Editing a minibinder against a Winkia DUF3000 protein

The surface this binder covers on the DUF3000 domain-containing protein from Winkia takes in an N-terminal loop, one face of a helix, and neighbouring strands and loops. It mixes nonpolar side chains with several arginines and a glutamate. The binder is a helical miniprotein of 81 residues. All structures and outcomes here are computed, so they are plausible estimates and not measurements.

Target sequence, possibly one domain of the protein: MWYVNERPPEEFVEALLSLRQAGKESKWQIQEVPAPSRLSPYAAALALSAETAHARFVVLYDPQGQPGWDSHFRIVIMARSEIEYEFASDPLLADVVWAWLGEALDAAGAGRHAITGTVTRTESQSFGATELLGGRLHVELRASWSPNTEILGPHLQALDYLMMSLTGTQLHEVV

Starting binder: SDDEDFEALLEILKELGGDEELIELFKELRSSENFEEKVRKIVRILKERHGMNPDQVFSVFEVGGIHPYLILLLVFEEEQQ

This is the structural model for those sequences.
Amino acid sequence: MWYVNERPPEEFVEALLSLRQAGKESKWQIQEVPAPSRLSPYAAALALSAETAHARFVVLYDPQGQPGWDSHFRIVIMARSEIEYEFASDPLLADVVWAWLGEALDAAGAGRHAITGTVTRTESQSFGATELLGGRLHVELRASWSPNTEILGPHLQALDYLMMSLTGTQLHEVV
Amino acid sequence: SDDEDFEALLEILKELGGDEELIELFKELRSSENFEEKVRKIVRILKERHGMNPDQVFSVFEVGGIHPYLILLLVFEEEQQ
């Protein structure tokens, strides 16, 4: 016999509903994917896809909060995009990508605090394969922050904006 | 752990008569591919074949360590309509 489980806290449900609404309005392909296990009592994860980029948006919720959150919520993102080789050699690449995240959050009105993250660049070279002749370069942004309210739609919209910046990276579009 | 959660889920699925389609669907949920479609199908099977109400459906996913909150909320909202 199954015991009946309690429904998620109202605060978390409100956050989920705001994300669902923002997801309906997004221009990207957004799908719910398996959330990370055991990071918090409640979590949800979304995947965003574009031709040359993809991202994950994870919301973590703990009614008790956690150290370093200063909030009941934590947002964790990963965004990865292909980039041109000349862009990858730019010593300001990490600073530019990081600035794009801040600009995206501001443009979407996504109030946040305790923001941190990393920018990683990756170069790979293919051999022997006719479809993958030449080098491939990627940039990856990983970040987390605490939203100021449970209304998380603007934070997903900020990731939409960040994806636009990342997918628009061409030789003449950097700085 | 995820393996322990899945073993516990398998015990529950055996109690439901060993529904092979349901077992296979849960095994496939570990991947991101077609996650929403698989969750919706699982919900339909649990409700239609096994007579579960929404709380029981949530409990099955929770035992397996699988928390598709956005899809489940949408599905239950559609039923209220």

In the starting model, the binder's fifth helix lies against the target's helix and Glu32, while its fourth helix follows the target's N-terminal loop. Each round edits the parent, meaning the best design so far.

1. The binder's Phe76, in helix 5, only grazes target Arg7. Is F76E a gain, a loss or neutral for predicted binding?

Prediction: A gain. Glu76 forms a salt bridge with Arg7, whose positive charge probably suits a carboxylate better than a loosely placed ring. The design improves even though binder Ser59 and Glu62 lose their contacts with target Asn5. F76E is carried forward.

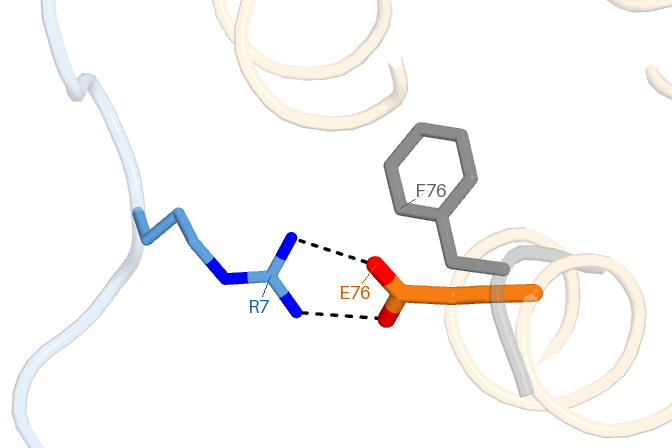
F76E beside target Arg7, with the old side chain gray, the new one orange and target residues blue, as in all close-ups. Throughout, dashed lines are the polar contacts of just the one model drawn; only those that persist from model to model count as bonds in the text.

2. E76D shortens the binder side chain that pairs with target Arg7 while keeping its charge. Does it weaken or strengthen modelled binding?

Prediction: It weakens it greatly, and the parent stays. The variant cannot be placed reliably on the target. Aspartate may be too short for the salt bridge, but that is at most a partial explanation, since phenylalanine is tolerated here without one.

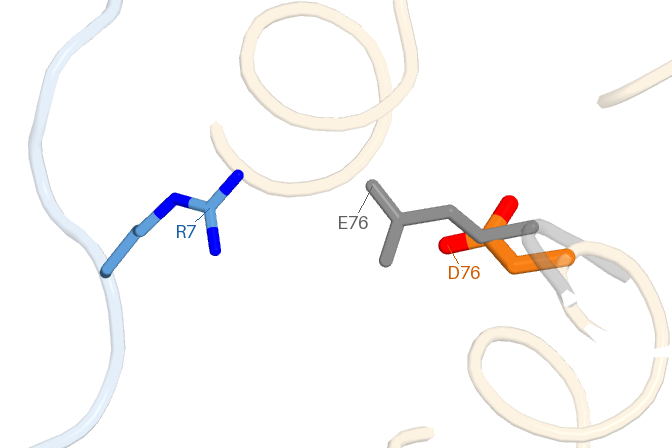
E76D beside target Arg7.

3. The binder's Gln56, in helix 4, rests against Tyr3 in the target's N-terminal loop. Would Q56L be expected to outcompete the parent for the target?

Prediction: No, it would plausibly lose by a wide margin, and it is dropped. No dependable binding arrangement emerges. A branched, nonpolar leucine may fit beside this loop less well than a flexible, polar glutamine.

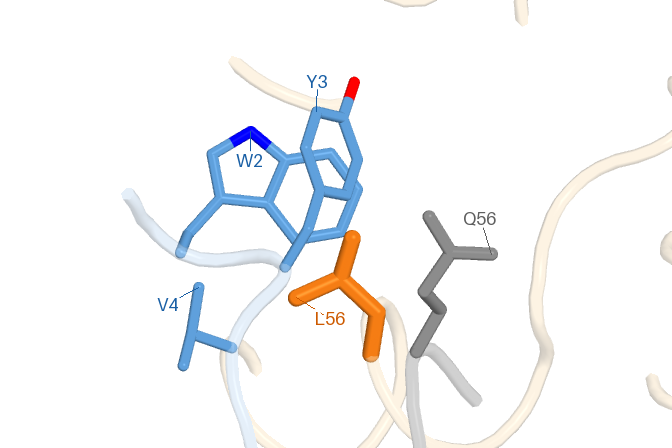
Q56L overlaid on the parent's pose, with target Trp2, Tyr3 and Val4.

4. The binder's Ile12, in helix 1, lies against target Trp2. Should I12W be labelled a gain, a loss or neutral?

Prediction: Neutral, so the parent is kept. Trp12 still meets Trp2, but binder Met52 and Val60 no longer do. The larger ring seems to replace existing nonpolar contact without adding to it.

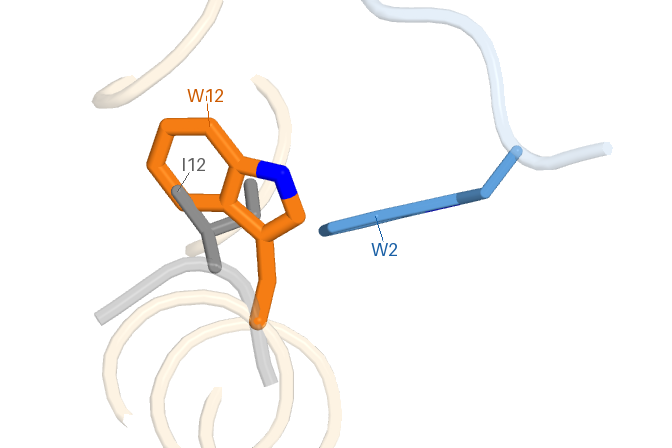
I12W beside target Trp2.

5. The binder's Pro54, in helix 4, makes only glancing contact with target Arg7. Does P54M weaken or strengthen predicted binding?

Prediction: It strengthens it. Met54 is just as marginal a partner for Arg7, so the contacts do not explain the gain. Replacing proline may let the helix backbone settle differently. The parent now carries P54M/F76E.

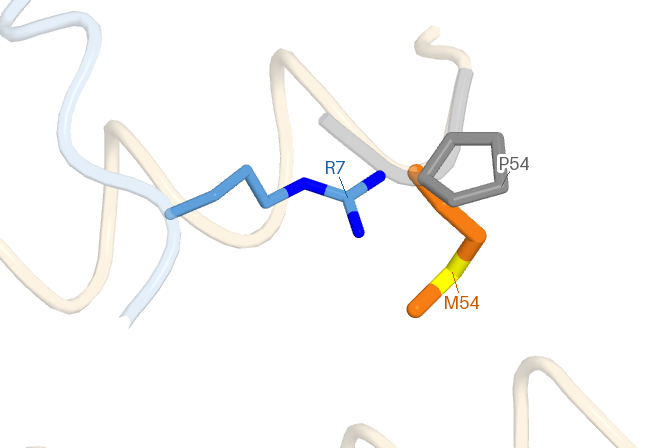
P54M beside target Arg7.

6. The binder's Phe35, in helix 3, covers target Glu32, Val33 and Pro34. Would F35D outcompete the parent in the model?

Prediction: No, it would plausibly fall far behind, and Phe35 stays. The binder finds no convincing position. Aspartate removes a broad nonpolar face from Val33 and Pro34 and brings a negative charge near Glu32, and either change could be responsible.

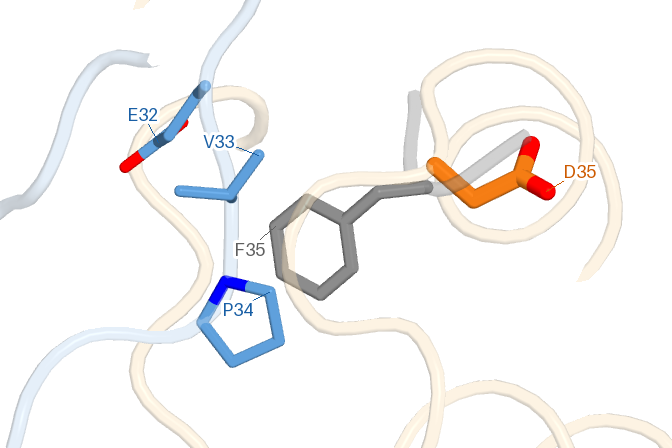
F35D overlaid on the parent's pose, with target Glu32, Val33 and Pro34.

7. I12V/L70A trims two binder side chains. Ile12 touches target Trp2, while Leu70, in helix 5, sits among target Leu16, Arg20, Glu32 and Leu46 and hydrogen-bonds to Glu32 through its backbone. Is the pair a gain, a loss or neutral?

Prediction: A large loss, and neither edit is kept. The modelled complex is too uncertain to show new contacts. Alanine at position 70 would probably leave a hollow in the middle of the interface, though this round cannot separate the two edits.

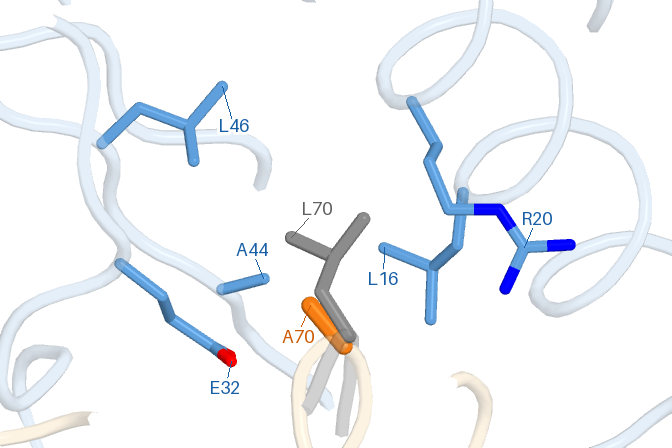
L70A overlaid on the parent's pose, with target Leu16, Arg20, Glu32, Ala44 and Leu46.

8. In binder helix 5, Tyr69 nestles against target Pro8, Phe12 and Leu16, with its backbone hydrogen-bonded to Glu32. A turn further on, binder Leu73 meets target Val13 and Leu16. Does Y69K/L73A weaken or strengthen computed binding?

Prediction: It weakens it sharply, and the parent stands. No trustworthy placement remains. Both edits take nonpolar surface away from the same hydrophobic patch, a likely cause, but their shares cannot be told from this pair.

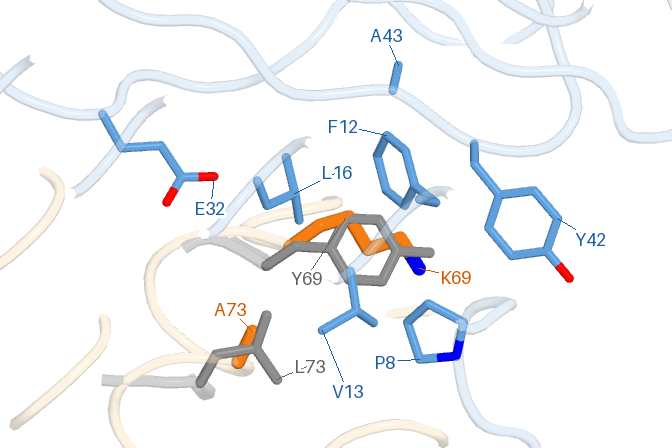
Y69K/L73A with target Pro8, Phe12, Val13, Leu16, Glu32, Tyr42 and Ala43.

9. Y69K alone replaces the binder ring that lies on target Pro8, Phe12 and Leu16. Would this variant be expected to outcompete the parent?

Prediction: No, it would plausibly lose heavily, and Tyr69 stays. The binder again lacks a reliable position, so this edit is enough to do the damage with Leu73 intact. Lysine probably cannot fill the ring's space, and burying its charge among nonpolar residues would be costly.

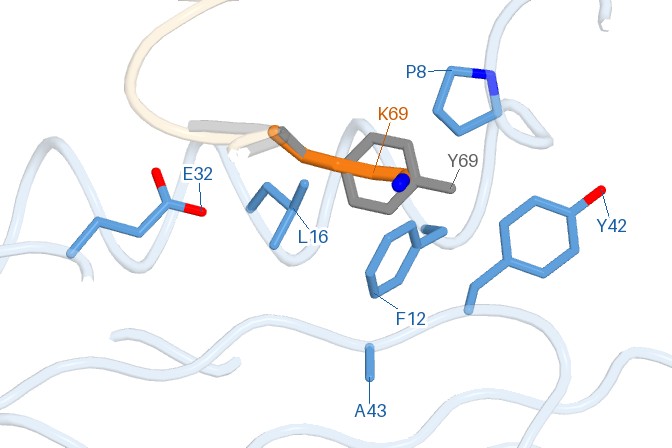
Y69K with target Pro8, Phe12, Leu16, Glu32, Tyr42 and Ala43.

10. The binder's Ser59, in helix 4, touches target Trp2 and Tyr3 and hydrogen-bonds to the backbone of Val4. Binder Pro68, in the loop before helix 5, brushes target Glu32. Is S59N/P68Q a gain, a loss or neutral?

Prediction: A large loss, and both edits are discarded. How the variant would sit is unclear. Asparagine may crowd the target loop where serine fits closely, and glutamine may loosen the binder's own loop, but neither effect is isolated here.

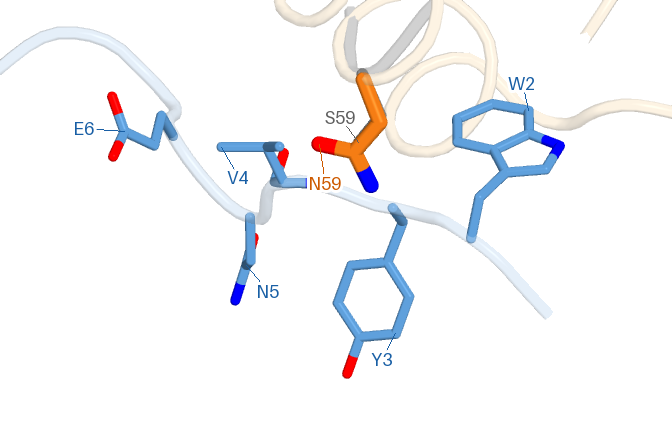
S59N overlaid on the parent's pose, with target Trp2, Tyr3, Val4, Asn5 and Glu6.

11. The binder's Ser32, in a loop, contacts target Val33. Binder Glu62, in helix 4, lies against the similarly charged target Glu6. Does S32W/E62K weaken or strengthen predicted binding?

Prediction: It strengthens it greatly. Trp32 spreads over target Val33, Pro34, Ala47 and Arg56. Lys62 lies along target Glu6 and Tyr42 and hydrogen-bonds to the backbone of Pro41. Elsewhere, binder Glu15 gains a hydrogen bond to target Trp2, and binder Asp55 and His67 gain packing against target Arg7 and Tyr42, respectively. The indole probably covers surface that serine cannot reach, while lysine likely relieves charge repulsion. Neither can be credited alone, and both join the parent.

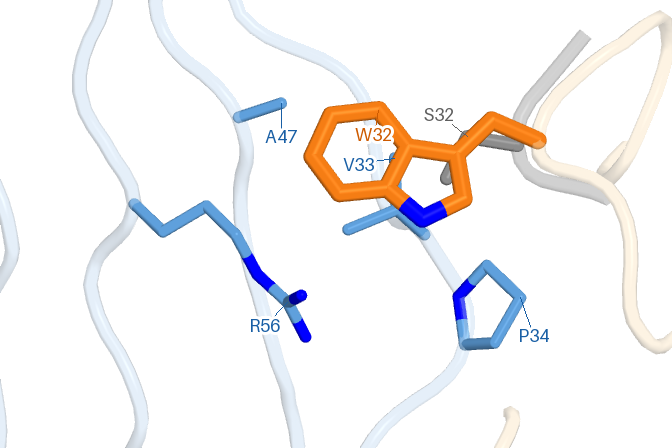
S32W with target Val33, Pro34, Ala47 and Arg56.

12. The binder's Ile12 rests on target Trp2, and its Leu29, in helix 2, just reaches target Pro34. Would I12V/L29F outcompete the parent in the model?

Prediction: No, it would plausibly lose, and it is set aside. Val12 still meets Trp2 and Phe29 remains at the fringe of Pro34, so the contacts do not account for the decline. The binder keeps a defined position with Val12, which hints that L70A is the more disruptive edit in round 7, although the parents differ.

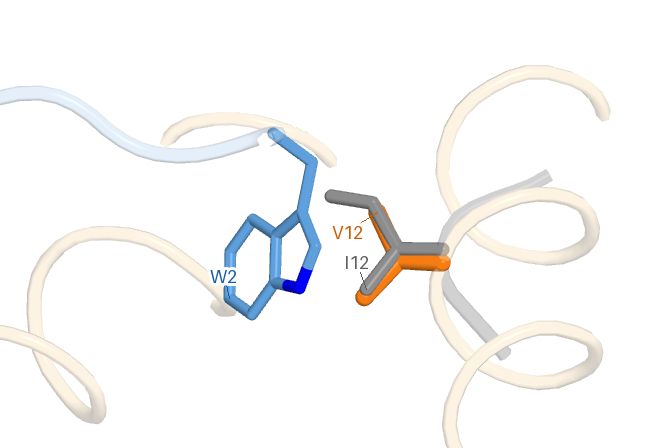
I12V beside target Trp2.

13. I12E puts a charged side chain where the binder's isoleucine meets target Trp2. Is it a gain, a loss or neutral for modelled binding?

Prediction: A loss, so Ile12 remains. Glu12 contacts target Met1 instead. Binder Glu15 loses its hydrogen bond to Trp2, and binder His67 lets go of target Tyr42 and the backbone of Ala43. Since tryptophan is tolerated here, the position seems to prefer a sizeable nonpolar partner for the target's indole.

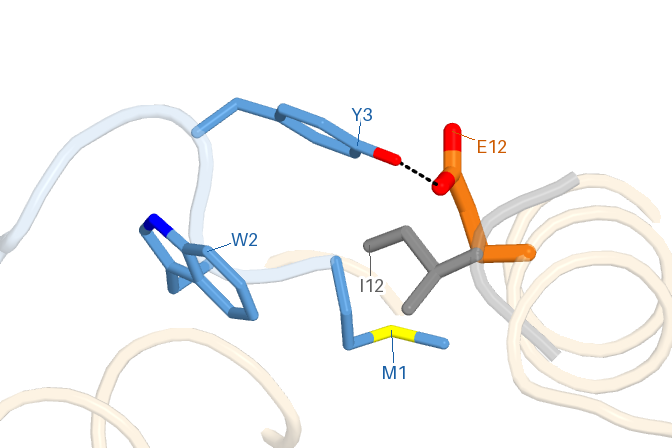
I12E with target Met1, Trp2 and Tyr3.

14. P68N changes only the binder's loop proline, which has scant contact with target Glu32. Does it weaken or strengthen computed binding?

Prediction: It weakens it severely, and Pro68 is retained. No credible complex results, which so slight a contact does not explain. Proline may hold the backbone so that binder residues 69 to 71 can hydrogen-bond to target Glu32. That would also fit round 10, which includes P68Q.

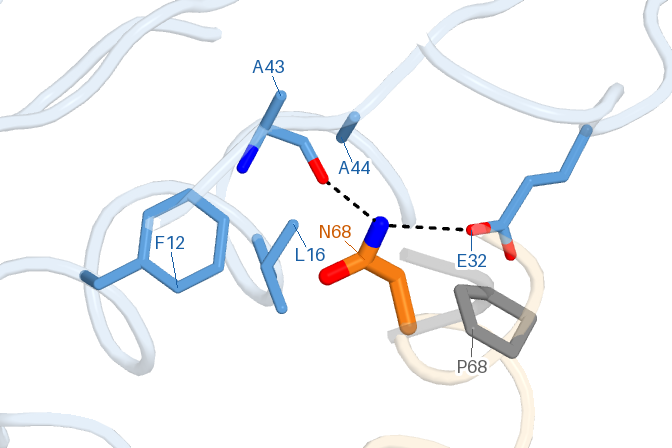
P68N with target Phe12, Leu16, Glu32, Ala43 and Ala44.

15. The binder's Leu73 sits against Val13 and Leu16 on the target's helix. Would L73E be expected to outcompete the parent?

Prediction: No, it would plausibly trail far behind, and the parent is unchanged. The binder's placement becomes uncertain. Although target Arg7 and Arg20 are nearby, this position faces hydrocarbon, where a carboxylate would probably shed its water with little in return.

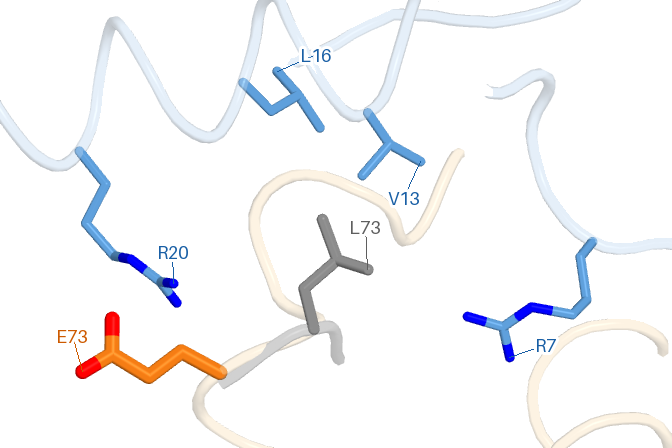
L73E overlaid on the parent's pose, with target Arg7, Val13, Leu16 and Arg20.

16. In the parent, Leu74 of helix 5 only skims target Arg20. Does L74Y count as a gain, a loss or neutral?

Prediction: A loss, and Leu74 stays. Tyr74 makes fuller contact with Arg20, so the contacts give no clear reason for the drop. The bulkier ring may fit its own helix less well, and added contact need not improve a design.

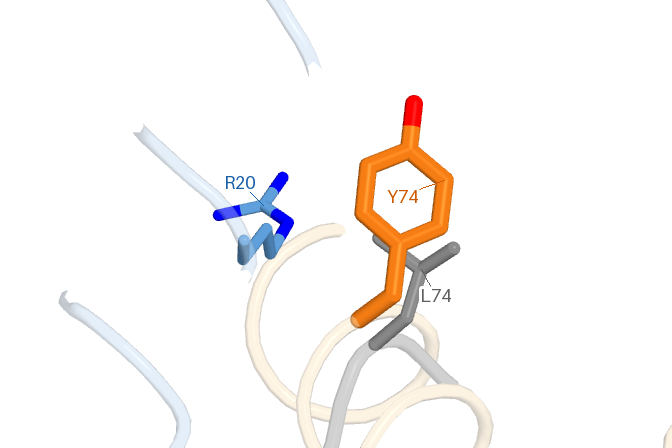
L74Y beside target Arg20.

17. The binder's Asp2, at the start of helix 1, hydrogen-bonds to target Ser37. Does D2R weaken or strengthen predicted binding?

Prediction: Neither; it holds about steady, and the parent is kept. Arg2 gives up the hydrogen bond and only brushes target Ser37 and Arg38. Tolerance of a charge reversal suggests that this end of the binder is exposed to solvent and contributes little.

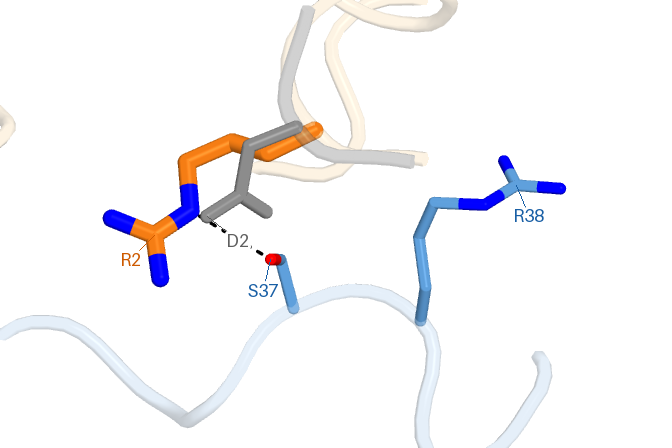
D2R with target Ser37 and Arg38.

18. The binder's Asp2 hydrogen-bonds to target Ser37, and its Trp32 covers target Val33, Pro34, Ala47 and Arg56. Would D2E/W32I outcompete the parent in the model?

Prediction: No, it would plausibly lose by a long way, and neither edit is kept. The binder shifts, and neither new residue holds a consistent contact. Binder Asp55 and His67 lose their packing against target Arg7 and Tyr42, and binder Lys62 loses its hydrogen bond to target Pro41. Because position 2 tolerates arginine, losing the broad indole is the likelier cause, though W32I is not tested alone.

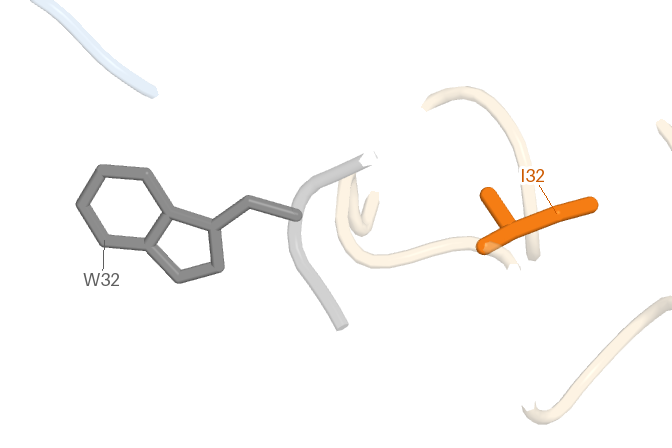
W32I with the parent overlaid on the variant's pose and no target residue drawn.

The best design overall is S32W/P54M/E62K/F76E, reached in round 11. It is predicted to bind far better than the start, and its interface is modelled with confidence.

Final binder: SDDEDFEALLEILKELGGDEELIELFKELRSWENFEEKVRKIVRILKERHGMNMDQVFSVFKVGGIHPYLILLLVEEEEQQ

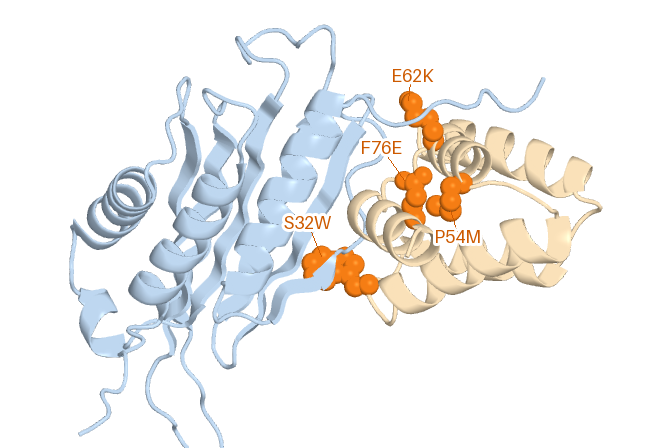
The whole final complex, with the target pale blue, the binder pale orange and side chains that differ from the start as orange spheres.

Against this target, the predictions favor a nonpolar centre. The binder supplies an aromatic ring at 69 and leucines at 70 and 73 for the patch around target Phe12, Val13 and Leu16, although Leu70 is tested only in a pair. Binder Pro68 appears to shape the adjoining backbone, which hydrogen-bonds to target Glu32. Target Val33 and Pro34 are best covered by broad rings, namely binder Phe35 and probably Trp32, while target Trp2 favors a sizeable nonpolar residue at binder position 12.

Around that centre, the predictions favor complementary charges: binder Asp55 and Glu76 for target Arg7, binder Glu77 for target Arg20, and probably binder Lys62 near target Glu6. In binder helix 4 they also favor Gln56, possibly the small Ser59, and Met54, for reasons the contacts leave open. They count against charges at binder positions 12, 35, 69 and 73, shrinking the central side chains, replacing Pro68, shortening Glu76 to aspartate, and placing tyrosine at 74.